Exploring a minibinder for an Mrr domain protein

The target is a restriction endonuclease type IV Mrr domain-containing protein from Chloroflexota, or possibly one domain of it: MLEEKGYHILTEALYLRLNGDVDVAQQVEDAQGRRLWAVLEAKTRLGWQAVEAWANRMRSEGFRAALRRVGVEGPFLVYVYGMRADLSARKAVEKFGVGLLSSQGEIVPPNEELPA

The starting design is a 94-residue minibinder: MRLSFAKQLAIIAAAIILFRRGGDDRYRLLAVRLEPTGGGNYLVKLYYEEQDPNGPDDPPKYFVMVLRFRPDPDDPDDFTATVLRIERYDEEDQ

Computed backbone of the complex, before any changes:
Amino acid sequence: MLEEKGYHILTEALYLRLNGDVDVAQQVEDAQGRRLWAVLEAKTRLGWQAVEAWANRMRSEGFRAALRRVGVEGPFLVYVYGMRADLSARKAVEKFGVGLLSSQGEIVPPNEELPA
Amino acid sequence: MRLSFAKQLAIIAAAIILFRRGGDDRYRLLAVRLEPTGGGNYLVKLYYEEQDPNGPDDPPKYFVMVLRFRPDPDDPDDFTATVLRIERYDEEDQ
């Protein structure tokens, strides 16, 4: 079931230039009042390698520490957007627990939160 | 007329891709705002700076590009984005 979770948006969408860019960072609140940061990478063509690289960068403690230094403290929901996502990208997002977005919204929900 | 979080995020992501396709390396994206305007249309405001507009070490200029963004209700893979205007602004007037 592709059902949108009840997130309330708390901040503008920020573009962050760190050691590696974050295309969107946006704070949200879930139905239980818990605050999370959604982080997204956007690609014209999305395949396995792009998903894996992004997921691994967010799994890096050093990168999350860089995010904390600019006030983006997690926990994190990790998303990718692809204008043209191939079948391998879909398999990768399922493997890495990353959300997959398209023009229709959420194709695959994120199944994993990353710690603050 | 509320969009889900995921659809709002997808529209923002699409707008960023379109901005990058126009790319001059001196333009650096800063922030994106999405505003619903009714009737299924959205304003997407892309805030960016132009580095070194008159040569090295010049102070940057700051712009907002305002797009009208409309997902096609009959073809979910299509977007229509129209540049409505590009305005220069100072950060103090934000």

The site is a largely hydrophobic stretch of target sheet that includes Val24, Leu40, Tyr79, Tyr81 and Leu101. The binder's first helix lies across it, while its first strand runs alongside target residues Glu12 to Arg17. All structures and binding effects described here are computed, not measured. Each mutant makes one or more replacements in the running best, the top-ranked binder so far.

What does Ala13Met do, at a helix position resting against the target's Leu40 and Tyr81? The calculation strongly disfavors it. The model can no longer place the binder with confidence, which suggests that this spot has room for a methyl group but not for a long side chain.

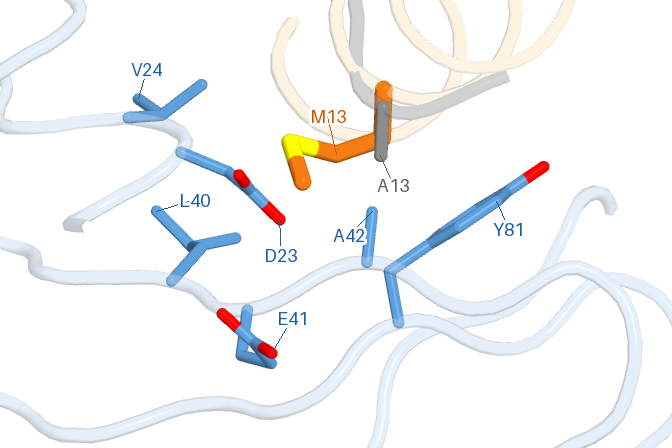
Ala13Met, with the old side chain in gray, the new one in orange and target residues, including Leu40 and Tyr81, in blue. Each close-up shows one of several predicted models, with close polar atoms joined by dashes; some don't hold up in repeat predictions, and the text doesn't count them.

How does Leu29Ile fare, where the binder's strand meets the target's Tyr15? It ranks higher and becomes the running best. Isoleucine keeps that contact and makes a backbone hydrogen bond to target Arg17, while binder Arg20 gains a hydrogen bond to target Tyr15. Beta-branched residues suit strands, so isoleucine may steady this edge of the interface.

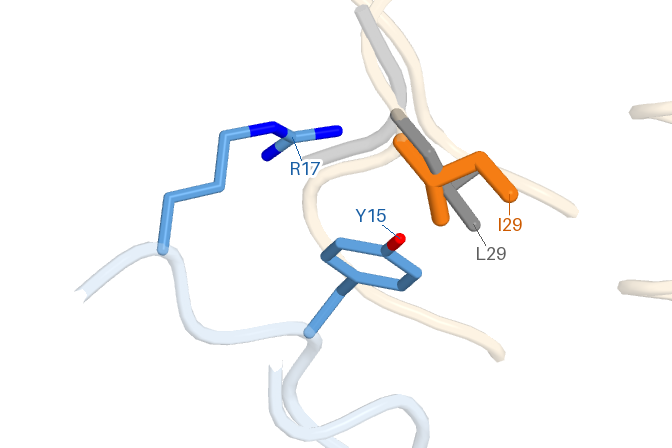
Leu29Ile beside the target's Tyr15 and Arg17.

What about Asp77Trp, in a loop that only grazes the target's Ser103? This mutant is inferior by the score. Tryptophan reaches target Gly82, Ala85, Leu100, Ser102 and Ile107, and other contacts form nearby. However, binder Ile16 leaves target Asp23, and binder Leu30 loses its backbone pairing with target Tyr15. Fitting the ring may pull the binder off more valuable contacts.

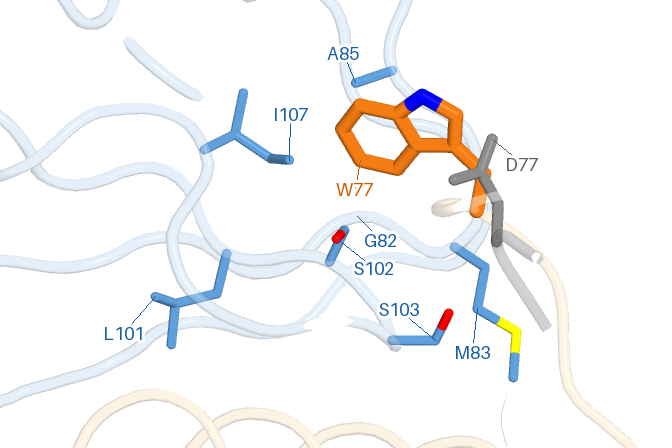
Asp77Trp with target residues including Gly82, Ala85, Ser103 and Ile107.

What happens with Arg20Tyr, whose arginine forms a salt bridge with the target's Asp23 and hydrogen bonds to its Tyr15 and Ala42 backbone? It is predicted to impair binding severely. Tyrosine merely brushes target Tyr15, and binder Ile16 loses contact with target Asp23. A rigid, neutral ring apparently cannot stand in for a charged group serving several polar partners.

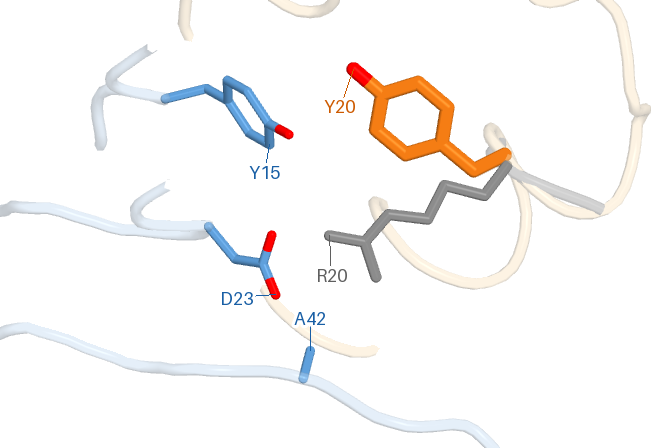
Arg20Tyr near the target's Tyr15, Asp23 and Ala42.

Does Pro76Leu matter, at a loop position with no lasting target contact? The ranking hardly moves, and proline stays. Leucine finds no stable partner either, so its hydrophobic surface probably goes unused.

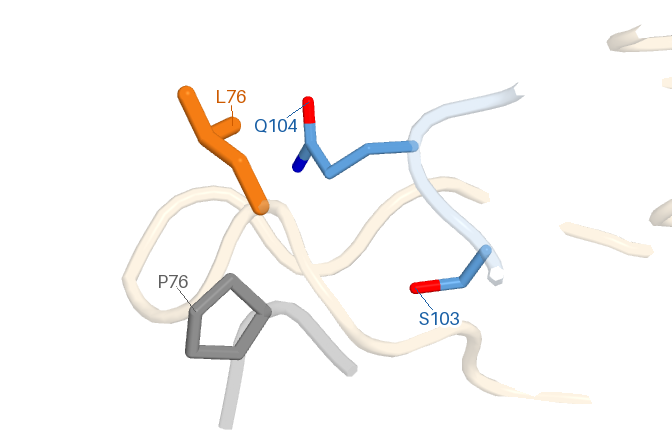
Pro76Leu with the target's Ser103 and Gln104.

How does the model treat Gln8Glu, where the helix lightly touches the target's Ile9? The mutant ranks lower. Glutamate sits more firmly against that isoleucine, but placing a charge beside a hydrophobic side chain may cost more than the contact returns.

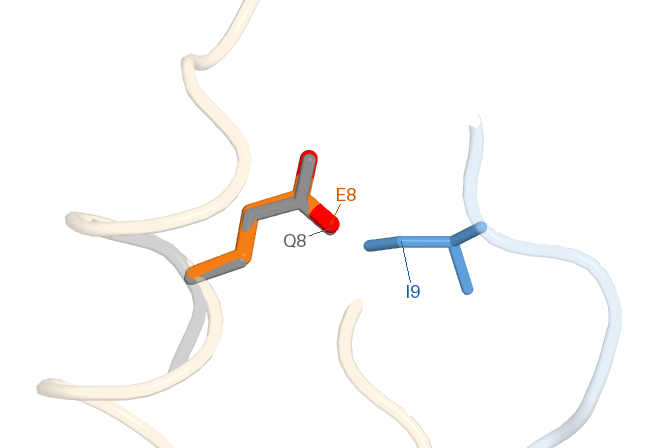
Gln8Glu next to the target's Ile9.

What comes of Arg2Asn + Phe79Gln, when the arginine has no regular target partner and the phenylalanine just reaches target Ser103? The calculation shows no real preference, and neither replacement is kept. Neither new residue holds a target contact, suggesting that both positions are peripheral.

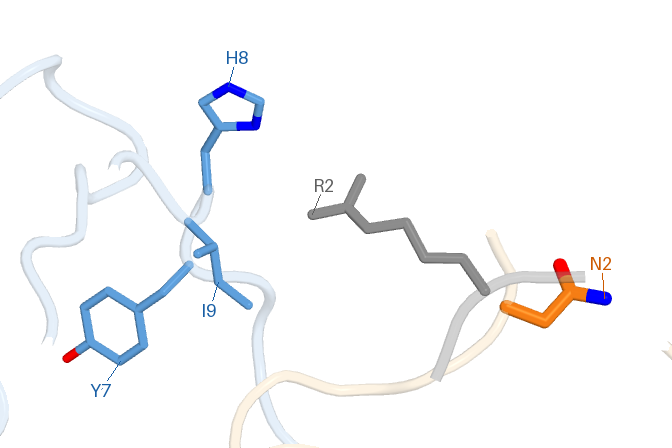
Arg2Asn, one replacement of the pair, with the target's Tyr7, His8 and Ile9.

And Arg21Tyr, where the helix leans on the target's Met83? By the model, this mutant is less likely to bind. Tyrosine makes no persistent contact, and binder Ile16 comes away from target Asp23. Arginine's flexible chain may follow the methionine in a way the ring cannot.

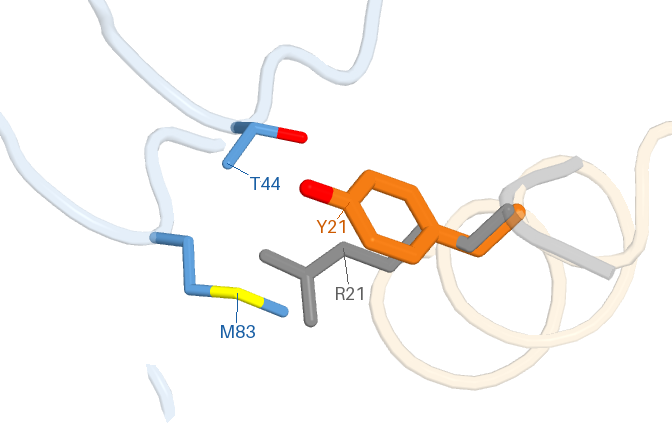
Arg21Tyr near the target's Thr44 and Met83.

What is the effect of Ala6Arg, at a helix residue touching the target's Glu106? It is disfavored by the calculation. That is despite a salt bridge to that glutamate and added packing against target Glu4, Tyr7 and Tyr79. The contacts do not explain the result, though confining a long, charged side chain may carry a cost.

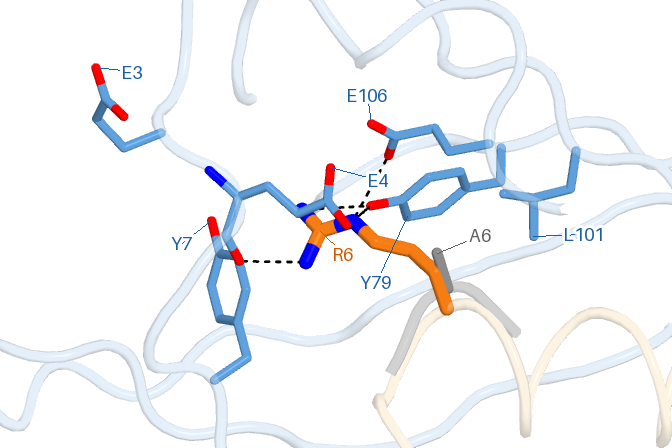
Ala6Arg among target residues including Glu4, Tyr7, Tyr79 and Glu106.

How does Ala14Gln + Ala31Arg compare, given that the first alanine skims the target's Tyr81 and the second its Glu12 to Tyr15 stretch? The pair is predicted to improve binding, and both join the running best. Binder Arg31 forms a salt bridge with target Glu12 and lies against target Leu14, while binder Gln14 only grazes target Tyr81, Met83 and Ser103. The arginine's contacts offer a plausible explanation, but neither replacement is tested alone.

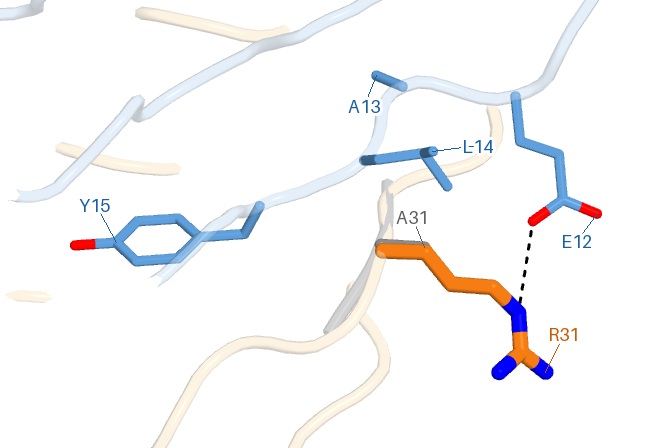
Ala31Arg, one replacement of the pair, with the target's Glu12, Ala13, Leu14 and Tyr15.

What does Gln14Arg make of those light contacts with the target's Tyr81, Met83 and Ser103? It ranks about level, so glutamine remains. Arginine still only brushes target Tyr81 and Ser103. Binder Arg33 gains packing against target Glu12 as binder Asp78 loses a hydrogen bond to target Ser103, perhaps an even trade.

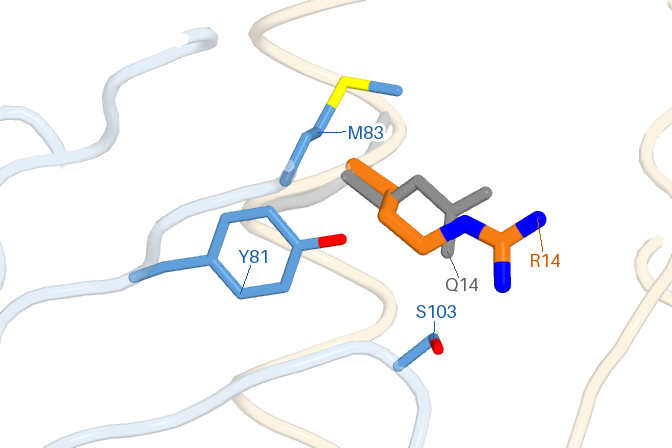
Gln14Arg beside the target's Tyr81, Met83 and Ser103.

Where does Ile12Tyr land, changing a helix residue that rests on the target's Ala13? It ranks below the running best. Tyrosine keeps that contact and adds target Val24, but binder Leu9 loses target Val24 and Leu40, and binder Gln8 loses target Ile9. The larger ring may wedge its neighbors off the sheet.

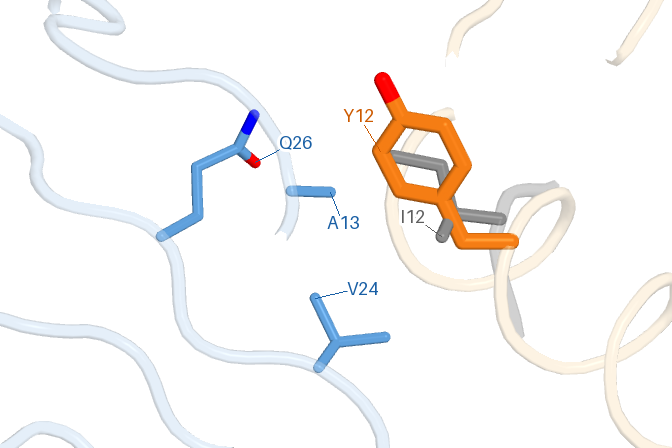
Ile12Tyr with the target's Ala13, Val24 and Gln26.

What about Ile12Tyr + Tyr27Thr, which changes that same neighbor of target Ala13 along with a strand residue lacking any consistent target contact? This mutant is far inferior by the score. Binder Tyr12 again meets target Ala13 and Val24, and the threonine just reaches target Arg17. Binder Leu30 and Val32 lose their backbone hydrogen bonds to target Tyr15 and Ala13, and binder Arg21 nears the like-charged target Arg84. Since Ile12Tyr alone costs less, Tyr27Thr seems to add harm in this setting, possibly by disturbing the strand pairing.

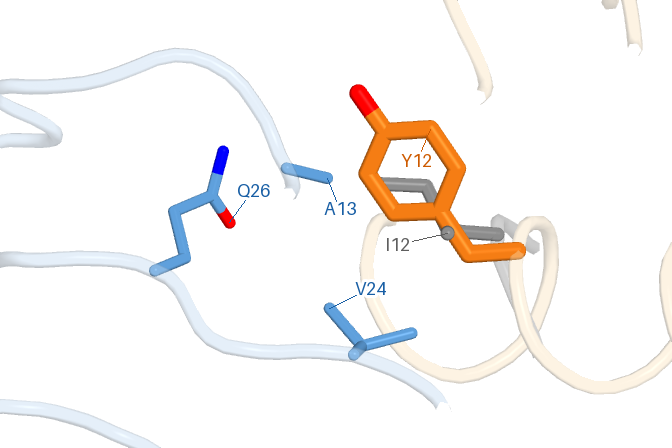
Ile12Tyr in the double mutant, with the target's Ala13, Val24 and Gln26.

How does Ile17Leu do, in a patch formed by the target's Ala42, Lys43, Tyr81 and Met83? Predicted binding is essentially unchanged, and isoleucine is retained. Leucine touches the same residues, so the patch appears to accept either shape at this size.

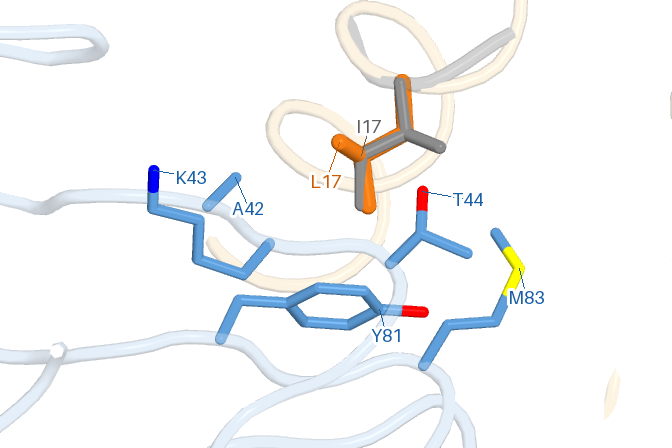
Ile17Leu among target residues including Ala42, Lys43, Tyr81 and Met83.

What follows from Leu9Met, where leucine nestles among the target's Val24, Leu40, Tyr79 and Leu101? The replacement is predicted to impair binding. Methionine gives up target Leu101 and picks up target Ala38, keeping the rest. Branched leucine probably fills this hollow better than a slimmer, more flexible chain.

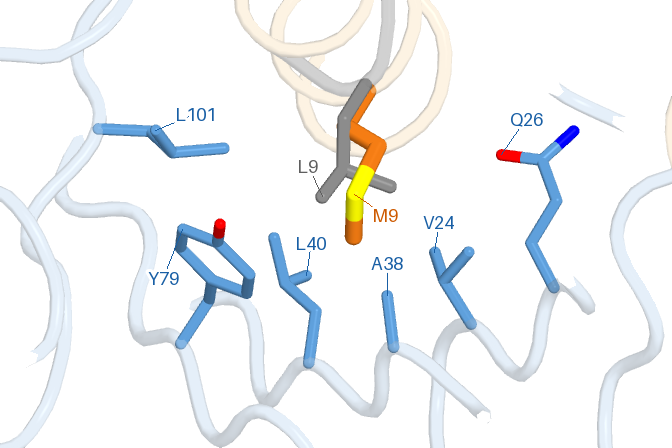
Leu9Met with target residues including Val24, Ala38, Leu40, Tyr79 and Leu101.

Does Gly22Glu make a difference, at a helix position with no sustained target contact? The mutant ranks about the same and is not adopted. Glutamate also stays clear of the target, which likely explains the indifference.

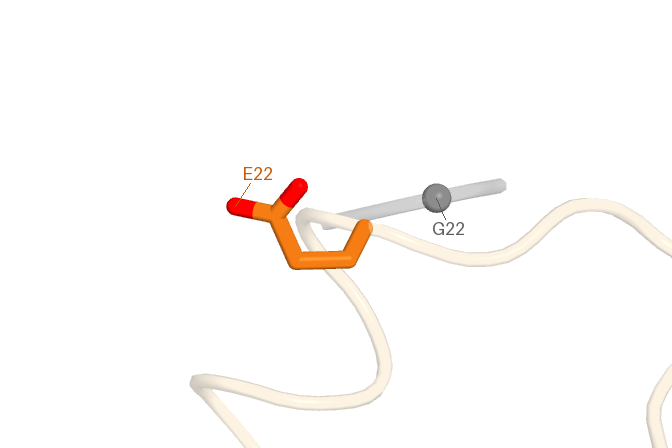
Gly22Glu, with no target residue close enough to be drawn.

The best design overall carries Ala14Gln + Leu29Ile + Ala31Arg, ranks far higher than the start and has a confidently predicted interface. Its sequence is: MRLSFAKQLAIIAQAIILFRRGGDDRYRILRVRLEPTGGGNYLVKLYYEEQDPNGPDDPPKYFVMVLRFRPDPDDPDDFTATVLRIERYDEEDQ

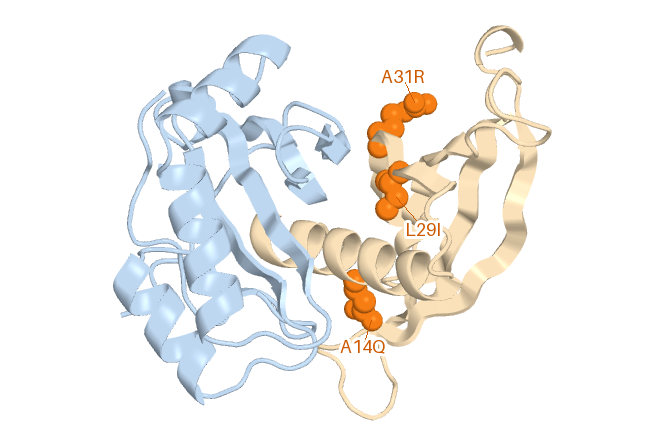
The whole final complex, with the target in pale blue, the binder in pale orange and the side chains that differ from the start as orange spheres.

For this target, the predictions favor a helix with closely fitted hydrophobic side chains. Binder Phe5 covers target Tyr7, Ile9, Val28, Ala38 and Tyr79, although no mutant tests it. Further along the binder, leucine is preferred to methionine at position 9 and isoleucine to tyrosine at 12, while either isoleucine or leucine serves at 17. Alanine beats the longer residues tried at 6 and 13. Arginine is favored over tyrosine at 21 and especially at 20, where it pairs with target Asp23.

The predictions also favor a binder strand paired with the target's backbone through Leu30 and Val32, with isoleucine at 29 and arginines at 31 and 33 facing target Glu12. The support for binder Arg31 comes only together with Gln14. They argue against extra bulk under the helix, a negative charge beside target Ile9, and new loop contacts gained at the expense of the strand pairing.